User: The target is a 4a-hydroxytetrahydrobiopterin dehydratase from Bacteroidota: MAGNNRNHLWDHKETRLERTFVLPSFQASLDFVAAVGAIAEACNHHPFIAIDYRTVVLYSTTHDEGNVVTDLDHELAQKIDAAFAAVD

The starting design is an 85-residue minibinder: RRRRVFEIEIARLAEMSAAERRALIRFLARRFGPFAAFLIRLLARGGRLRVSAADGEPLTLRHRYRDEAGRERETELTFTAEELR

Predicted structure:
């Protein structure tokens, strides 16, 4: 299969997309996670969120398709990247 | 048909400053409401907290910590909408 990964900022694991984000403070990590939550609600597609102080790890898979990466995961990743780029 | 699965894991609870704990409590209280006082007791024990919810199912908390004897412990708590009111 030709590559359909449009965004290599996210690691494409066997069953999921994964990206680690580093924020300037713990409050910034919480604010970022709140923004991710809003995006997830709007897309009706939610990532797993791990908060380790200033480090936030997100990964996304499509459970309804048997835990594989789909266009829903790529679209979620692109919107999350845009939200991160807007962080001051 | 599609289930919404909300899942957040917070690590290193014992290493947070008082200000950081207050920020986390405010964040969780906005999300989970009257639950905040119980969360304060969990945060005081340290460890790692996973909070998850899906449409039509209770809120689940998994708390992994070390007890006074140094043994790893894991507690799972489930809250219905009635218990959270």
């Amino acid at each position: 299969m030709a590559g359909n990964n449009r965004n290599h900022l996210w690691d494409h694991k066997e069953t999921r997309l994964e990206r680690t984000f580093v924020l300037p403070s713990f409050q910034a990590s919480l604010d970022f996670v709140a923004a991710v939550g809003a995006i997830a609600e709007a897309c009706n597609h939610h990532p797993f969120i791990a908060i380790d102080y200033r480090t936030v790890v997100l990964y996304s898979t499509t459970h309804d398709e048997g835990n594989v990466v789909t266009d829903l995961d790529h679209e979620l990743a692109q919107k999350i990247d845009a939200a991160f780029a807007a962080v001051d | 048909r599609r289930r919404r699965v909300f899942e957040i894991e917070i690590a290193r609870l014992a290493e947070m400053s008082a200000a950081e704990r207050r920020a986390l409590i405010r964040f969780l209280a906005r999300r989970f409401g009257p639950f905040a006082a119980f969360l304060i007791r969990l945060l005081a024990r340290g460890g790692r907290l996973r909070v998850s919810a899906a449409d039509g199912e209770p809120l689940t908390l998994r708390h992994r910590y070390r007890d006074e004897a140094g043994r790893e412990r894991e507690t799972e708590l489930t809250f219905t909408a009635e218990e959270l009111r």

How does it sit?

Reply: The structures and binding effects here are plausible, but all are computed rather than measured. The binder's first strand pairs with a target strand through backbone hydrogen bonds to Ile49 and Ile51. Its first helix lies against the target's Phe26, Leu30, Val33, Ala34 and Tyr53. The binder's Arg4 and Arg12 form salt bridges with the target's Glu41 and Asp52, respectively.

User: What do R2K, E9F and F27K do together? The binder's Arg2 grazes the target's Asn44 and Asp64, Glu9 pairs with the strand beside Phe48, and Phe27 covers Leu30, Val33 and Ala34.

Reply: They are predicted to impair binding severely, leaving no reliable pose. Lysine on that hydrophobic patch is a plausible cause, though the changes aren't separated. The start remains the running best.

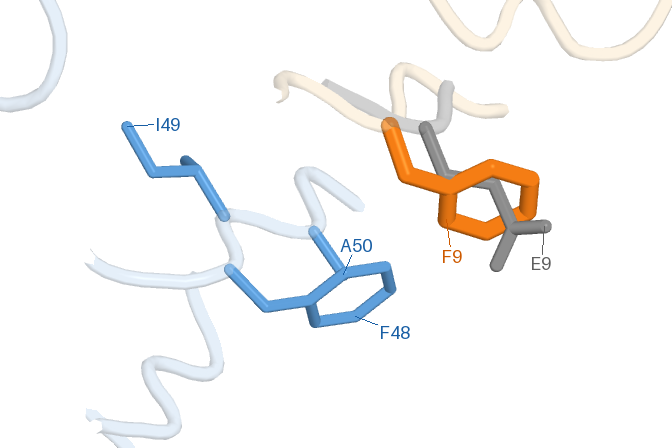
E9F beside the target's Phe48, Ile49 and Ala50, with the old side chain gray, the new orange and target residues blue. These views use one predicted model apiece and draw its polar contacts as dashes; the text counts only contacts that most of the models share.

User: And L24Q with F27E? Both replace binder helix residues, Leu24 touching the target's Phe26 and Phe27 the neighboring patch.

Reply: This design is expected to be a far weaker binder, with no dependable placement. Polar groups probably suit this greasy surface poorly.

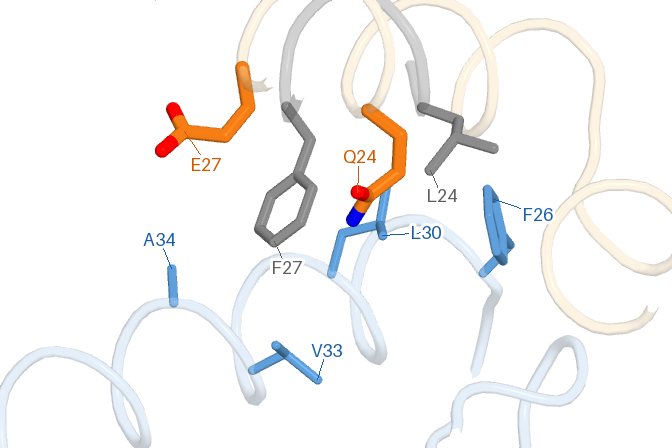
F27E and L24Q, overlaid on the earlier pose, near the target's Phe26, Leu30, Val33 and Ala34.

User: What about V5H and E20F? The binder's loop residue Val5 brushes the target's His46, while Glu20 in the helix touches Phe26 and hydrogen-bonds to Tyr53.

Reply: The pair is predicted to bind much more weakly, and its position is uncertain. Phenylalanine cannot make Glu20's hydrogen bond, which may be why.

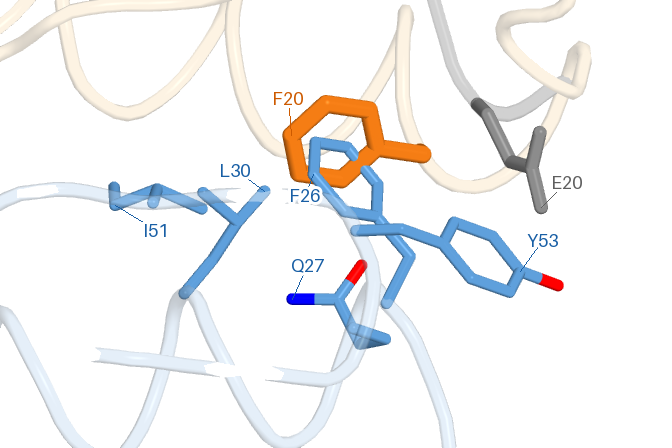
E20F, overlaid on the earlier pose, among the target's Phe26, Gln27, Leu30, Ile51 and Tyr53.

User: Next are F6M and M16L. Phe6, on the binder's strand, has no steady contact, and Met16, in a loop, touches the target's Phe26.

Reply: These are predicted to improve binding, and the design becomes the running best. Met6 reaches the target's His46, and Leu16 touches both Phe26 and Tyr53. Either added contact could account for the gain.

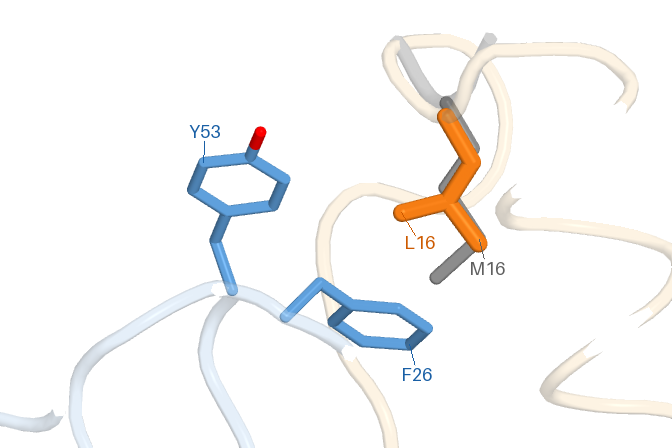
M16L beside the target's Phe26 and Tyr53.

User: How about V5A and R31H? The binder's Val5 skims the target's His46, and Arg31 in the helix skims Ala34.

Reply: Binding is predicted to stay about the same, so neither is kept. Ala5 has no steady contact, and His31 still only grazes Ala34. Such light contacts probably contribute little.

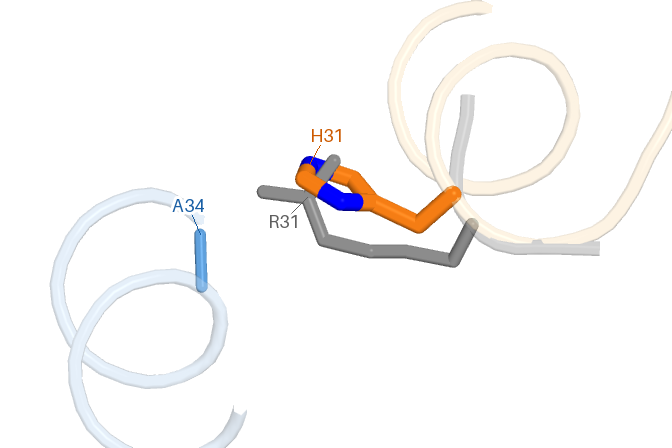
R31H near the target's Ala34.

User: What of R3F and E7Q? The binder's loop residue Arg3 has no steady partner, while Glu7 rests on the target's Phe48 and pairs with Ile49.

Reply: The design is predicted to bind more tightly and is the new running best. Phe3 settles against the target's Gly37, and Gln7 keeps the old contacts. The binder's Arg4 and Val5 gain backbone hydrogen bonds to Glu41, and Val5 another to His46. The loop appears better anchored, though neither change can be credited alone.

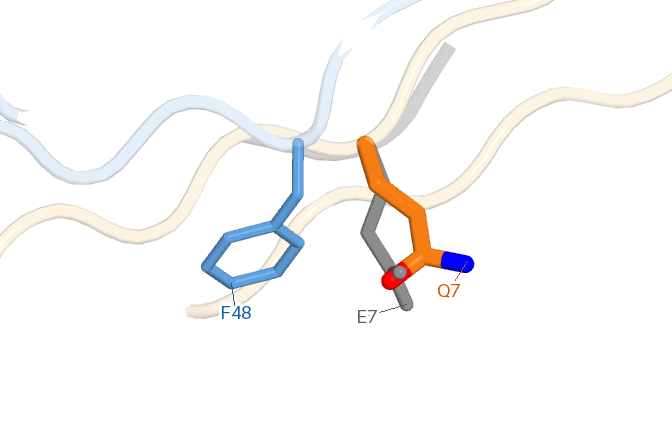
E7Q against the target's Phe48.

User: And E9Y with A23P? The binder's Glu9 touches the target's Phe48 and pairs with Ile49 and Ile51; Ala23 just reaches Gln27 and Leu30.

Reply: A much weaker binder is expected. Tyr9 adds contact with Ala50, Pro23 stays peripheral, and the binder's Leu24 reaches Leu30. However, its Phe3 leaves Gly37, Ile8 leaves Ile49, and Arg4 loses its backbone bond to Glu41. Proline may distort the helix and shift the fit.

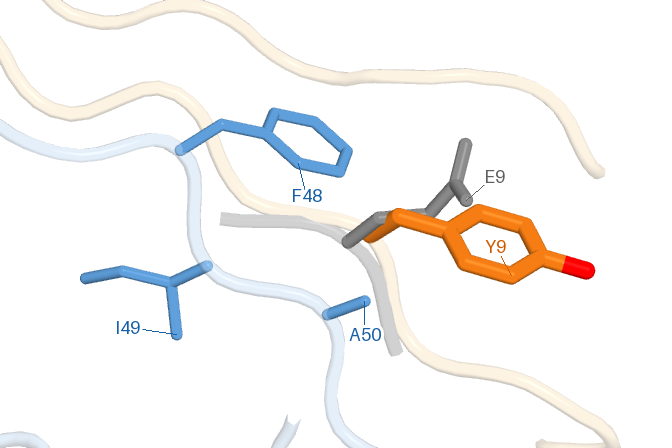
E9Y beside the target's Phe48, Ile49 and Ala50.

User: What happens with M6L and Q7I? The binder's Met6 now touches the target's Gly37 and Ile49, and Gln7 lies on Phe48.

Reply: They are predicted to impair binding. Ile7 keeps the old contacts, but Leu6 meets His46 instead. The binder's Phe3 trades Gly37 for a backbone bond to Asp64, Arg4 moves against His46, and the loop's backbone bonds to Glu41 disappear. Branched leucine may fit less well than flexible methionine.

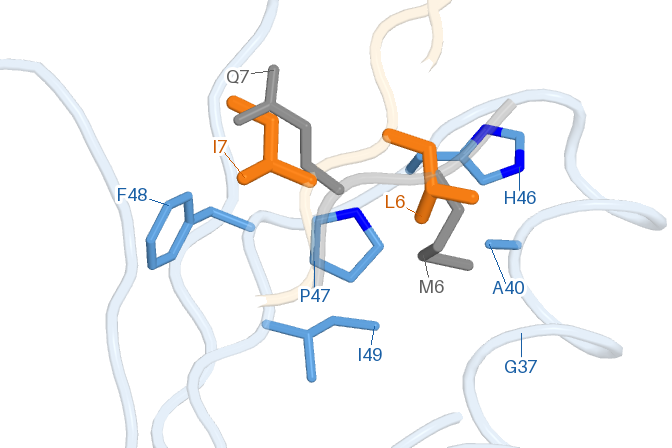
Q7I and M6L among the target's Gly37, Ala40, His46, Pro47, Phe48 and Ile49.

User: Suppose M6L comes with E20V, replacing the binder's contacts with Gly37 and Ile49 and its hydrogen bond to Tyr53?

Reply: Far weaker binding is predicted, without a trustworthy pose. Leu6 allowed one in the previous design, so suspicion falls on Val20, which lacks that bond and suits helices poorly.

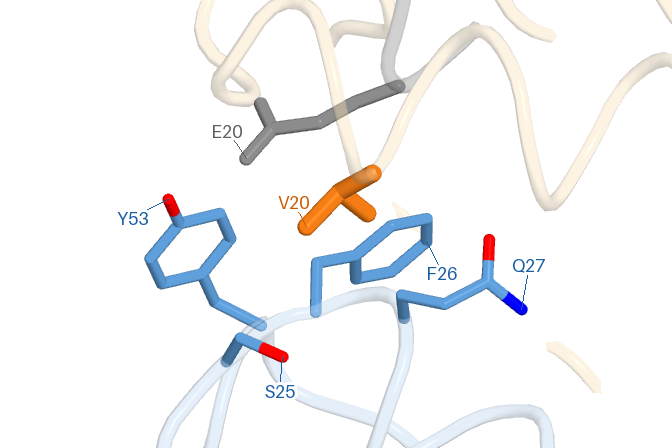
E20V, overlaid on the earlier pose, near the target's Ser25, Phe26, Gln27 and Tyr53.

User: What about E20G and F27L, where the binder's helix meets the target's Tyr53 and the patch around Leu30?

Reply: This too is expected to be a much weaker binder, with no settled placement. Glycine loses the Tyr53 bond and can loosen a helix, while leucine may cover less of the patch.

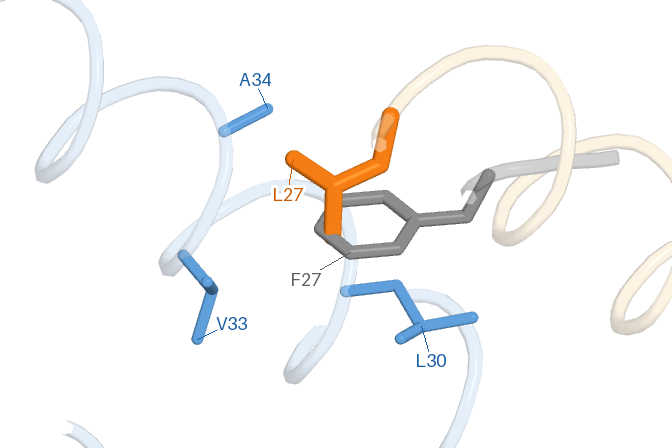
F27L facing the target's Leu30, Val33 and Ala34.

User: And Q7N with L16I? The binder's Gln7 touches the target's Phe48, and Leu16 touches Phe26 and Tyr53.

Reply: The design is predicted to bind more weakly. Both new residues keep the same partners, so the contacts don't explain the loss.

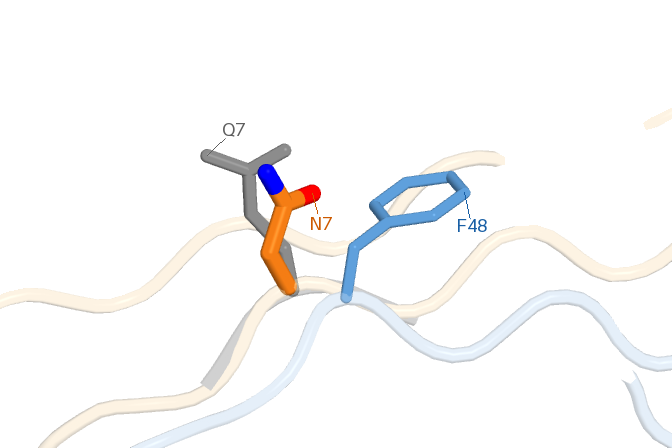
Q7N against the target's Phe48.

User: How do R12Y and F27N fare? The binder's loop residue Arg12 bridges to the target's Asp52, and Phe27 covers the hydrophobic patch.

Reply: They are predicted to impair binding greatly, and no clear pose emerges. Losing either the charge pair or the nonpolar cover could be responsible.

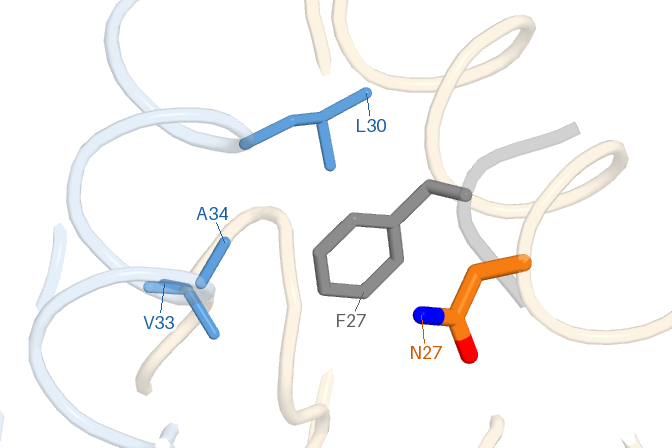
F27N, overlaid on the earlier pose, facing the target's Leu30, Val33 and Ala34.

User: What about V5H, A11S and A14G, all in binder loops? Val5 bonds through its backbone to the target's Glu41 and His46, Ala11 pairs with Ile51 and touches Asp52, and Ala14 has no steady contact.

Reply: This is expected to be a stronger binder and becomes the running best. His5 keeps Val5's contacts, and Gly14 stays clear of the target. Ser11 adds hydrogen bonds to Asp52 and the Ile51 backbone, a plausible but unisolated source of the gain. Tolerance of His5 also points to E20F as the earlier problem.

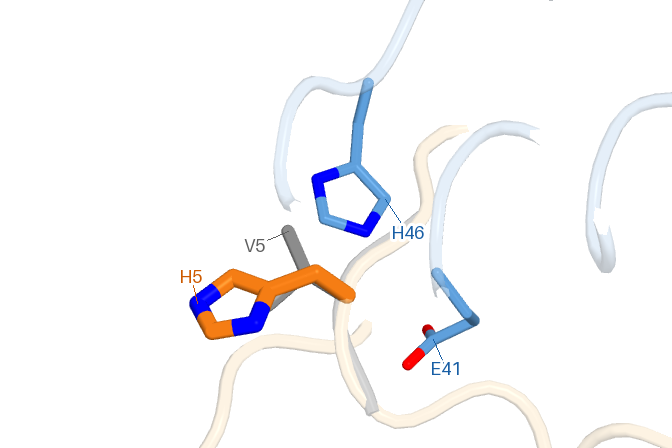
V5H beside the target's Glu41 and His46.

User: And R12L, E20F and F27W? These binder positions meet the target's Asp52, Tyr53 and hydrophobic patch, respectively.

Reply: The trio is predicted to bind far more weakly, with its placement unresolved. Leucine and phenylalanine cannot make the old polar bonds, and tryptophan may be too bulky.

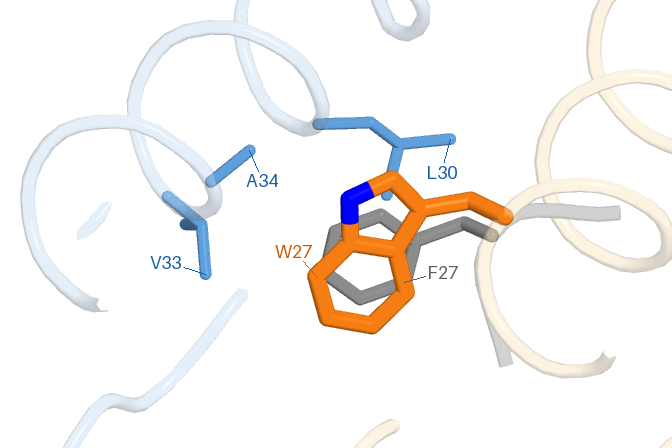
F27W, overlaid on the earlier pose, facing the target's Leu30, Val33 and Ala34.

User: What do R4H and Q7Y do? The binder's Arg4 holds the target's Glu41 by a salt bridge and a backbone bond, and Gln7 rests on Phe48.

Reply: They are predicted to impair binding sharply. Tyr7 keeps the old contacts, but His4 retains only the backbone bond, and the binder's Met6 leaves Ile49. Histidine is shorter and mostly uncharged, so the missing salt bridge probably contributes.

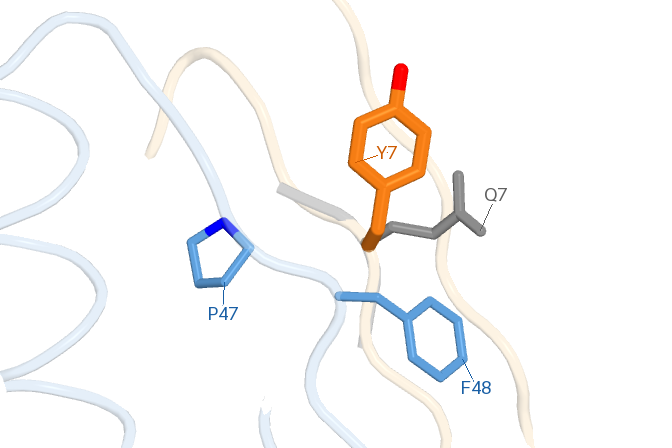
Q7Y beside the target's Pro47 and Phe48.

User: How about R12E, L24W and F27M? The binder's Arg12 pairs with the target's Asp52, Leu24 touches Phe26, and Phe27 covers the patch.

Reply: A far weaker binder is expected, with no convincing pose. Glu12 may repel Asp52, and the reshaped helix face may fit poorly.

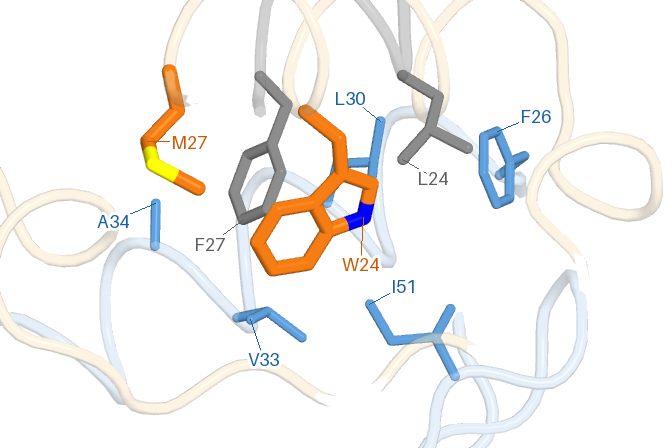
F27M and L24W, overlaid on the earlier pose, near the target's Phe26, Leu30, Val33, Ala34 and Ile51.

User: And I8A with A23F? The binder's strand residue Ile8 touches the target's Ile49 and Ile51, while Ala23 grazes Gln27 and Leu30.

Reply: These are predicted to impair binding. Phe23 presses on Gln27 and Leu30, and the binder's Leu24 and Ser11 gain contact with Leu30 and Asp52, respectively. But Ala8 no longer reaches Ile51, Met6 leaves Ile49, and His5 and Ser11 lose hydrogen bonds to His46 and Ile51, respectively. Shrinking Ile8 probably loosens the strand more than the added packing repays.

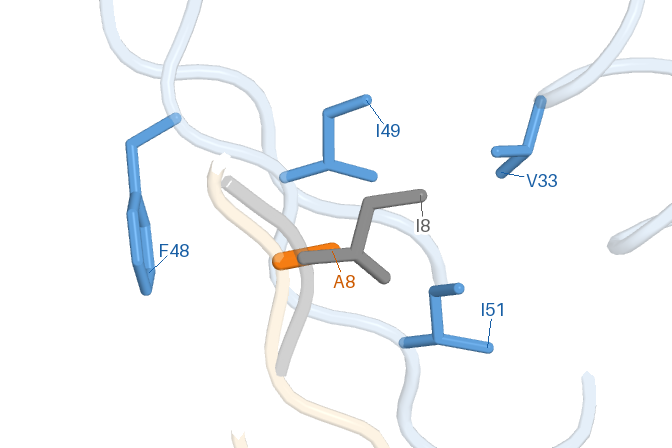
I8A among the target's Val33, Phe48, Ile49 and Ile51.

User: Which design is best overall?

Reply: The one carrying R3F, V5H, F6M, E7Q, A11S, A14G and M16L is predicted to bind far more tightly than the start, with a confidently modelled interface.

Its sequence is: RRFRHMQIEISRLGELSAAERRALIRFLARRFGPFAAFLIRLLARGGRLRVSAADGEPLTLRHRYRDEAGRERETELTFTAEELR

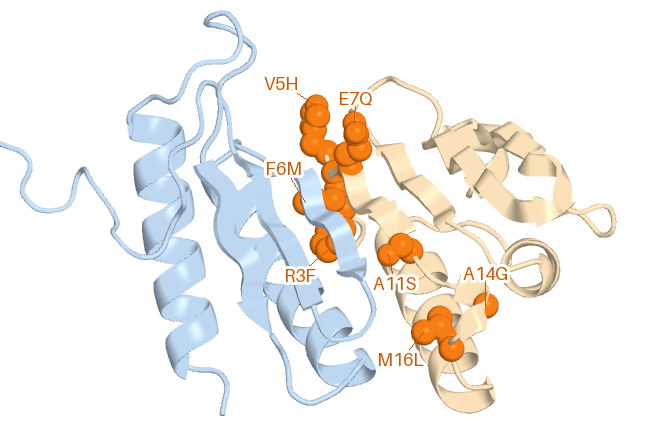
The final complex, with the target pale blue, the binder pale orange and side chains that differ from the start as orange spheres.

User: So what does this target want from a binder?

Reply: The predictions favor a strand paired with the target's Ile49 and Ile51, with the binder's Ile8 and Ile10 supplying hydrophobic bulk, Met6 reaching Ile49, and Gln7 and Glu9 lying on Phe48. At its ends, they favor positive Arg4 and Arg12 opposite the target's Glu41 and Asp52, Phe3 against Gly37, and a small hydrogen-bonding Ser11.

On the helical side, they favor the binder's Phe27 over Leu30, Val33 and Ala34, Leu16 and Leu24 around Phe26, and Glu20 bonded to Tyr53. They disfavor replacing Phe27 or Glu20, even with hydrophobic residues, as well as removing the salt bridges, shrinking Ile8 or putting proline in the helix. Because changes always come in groups, each single-position preference is an inference.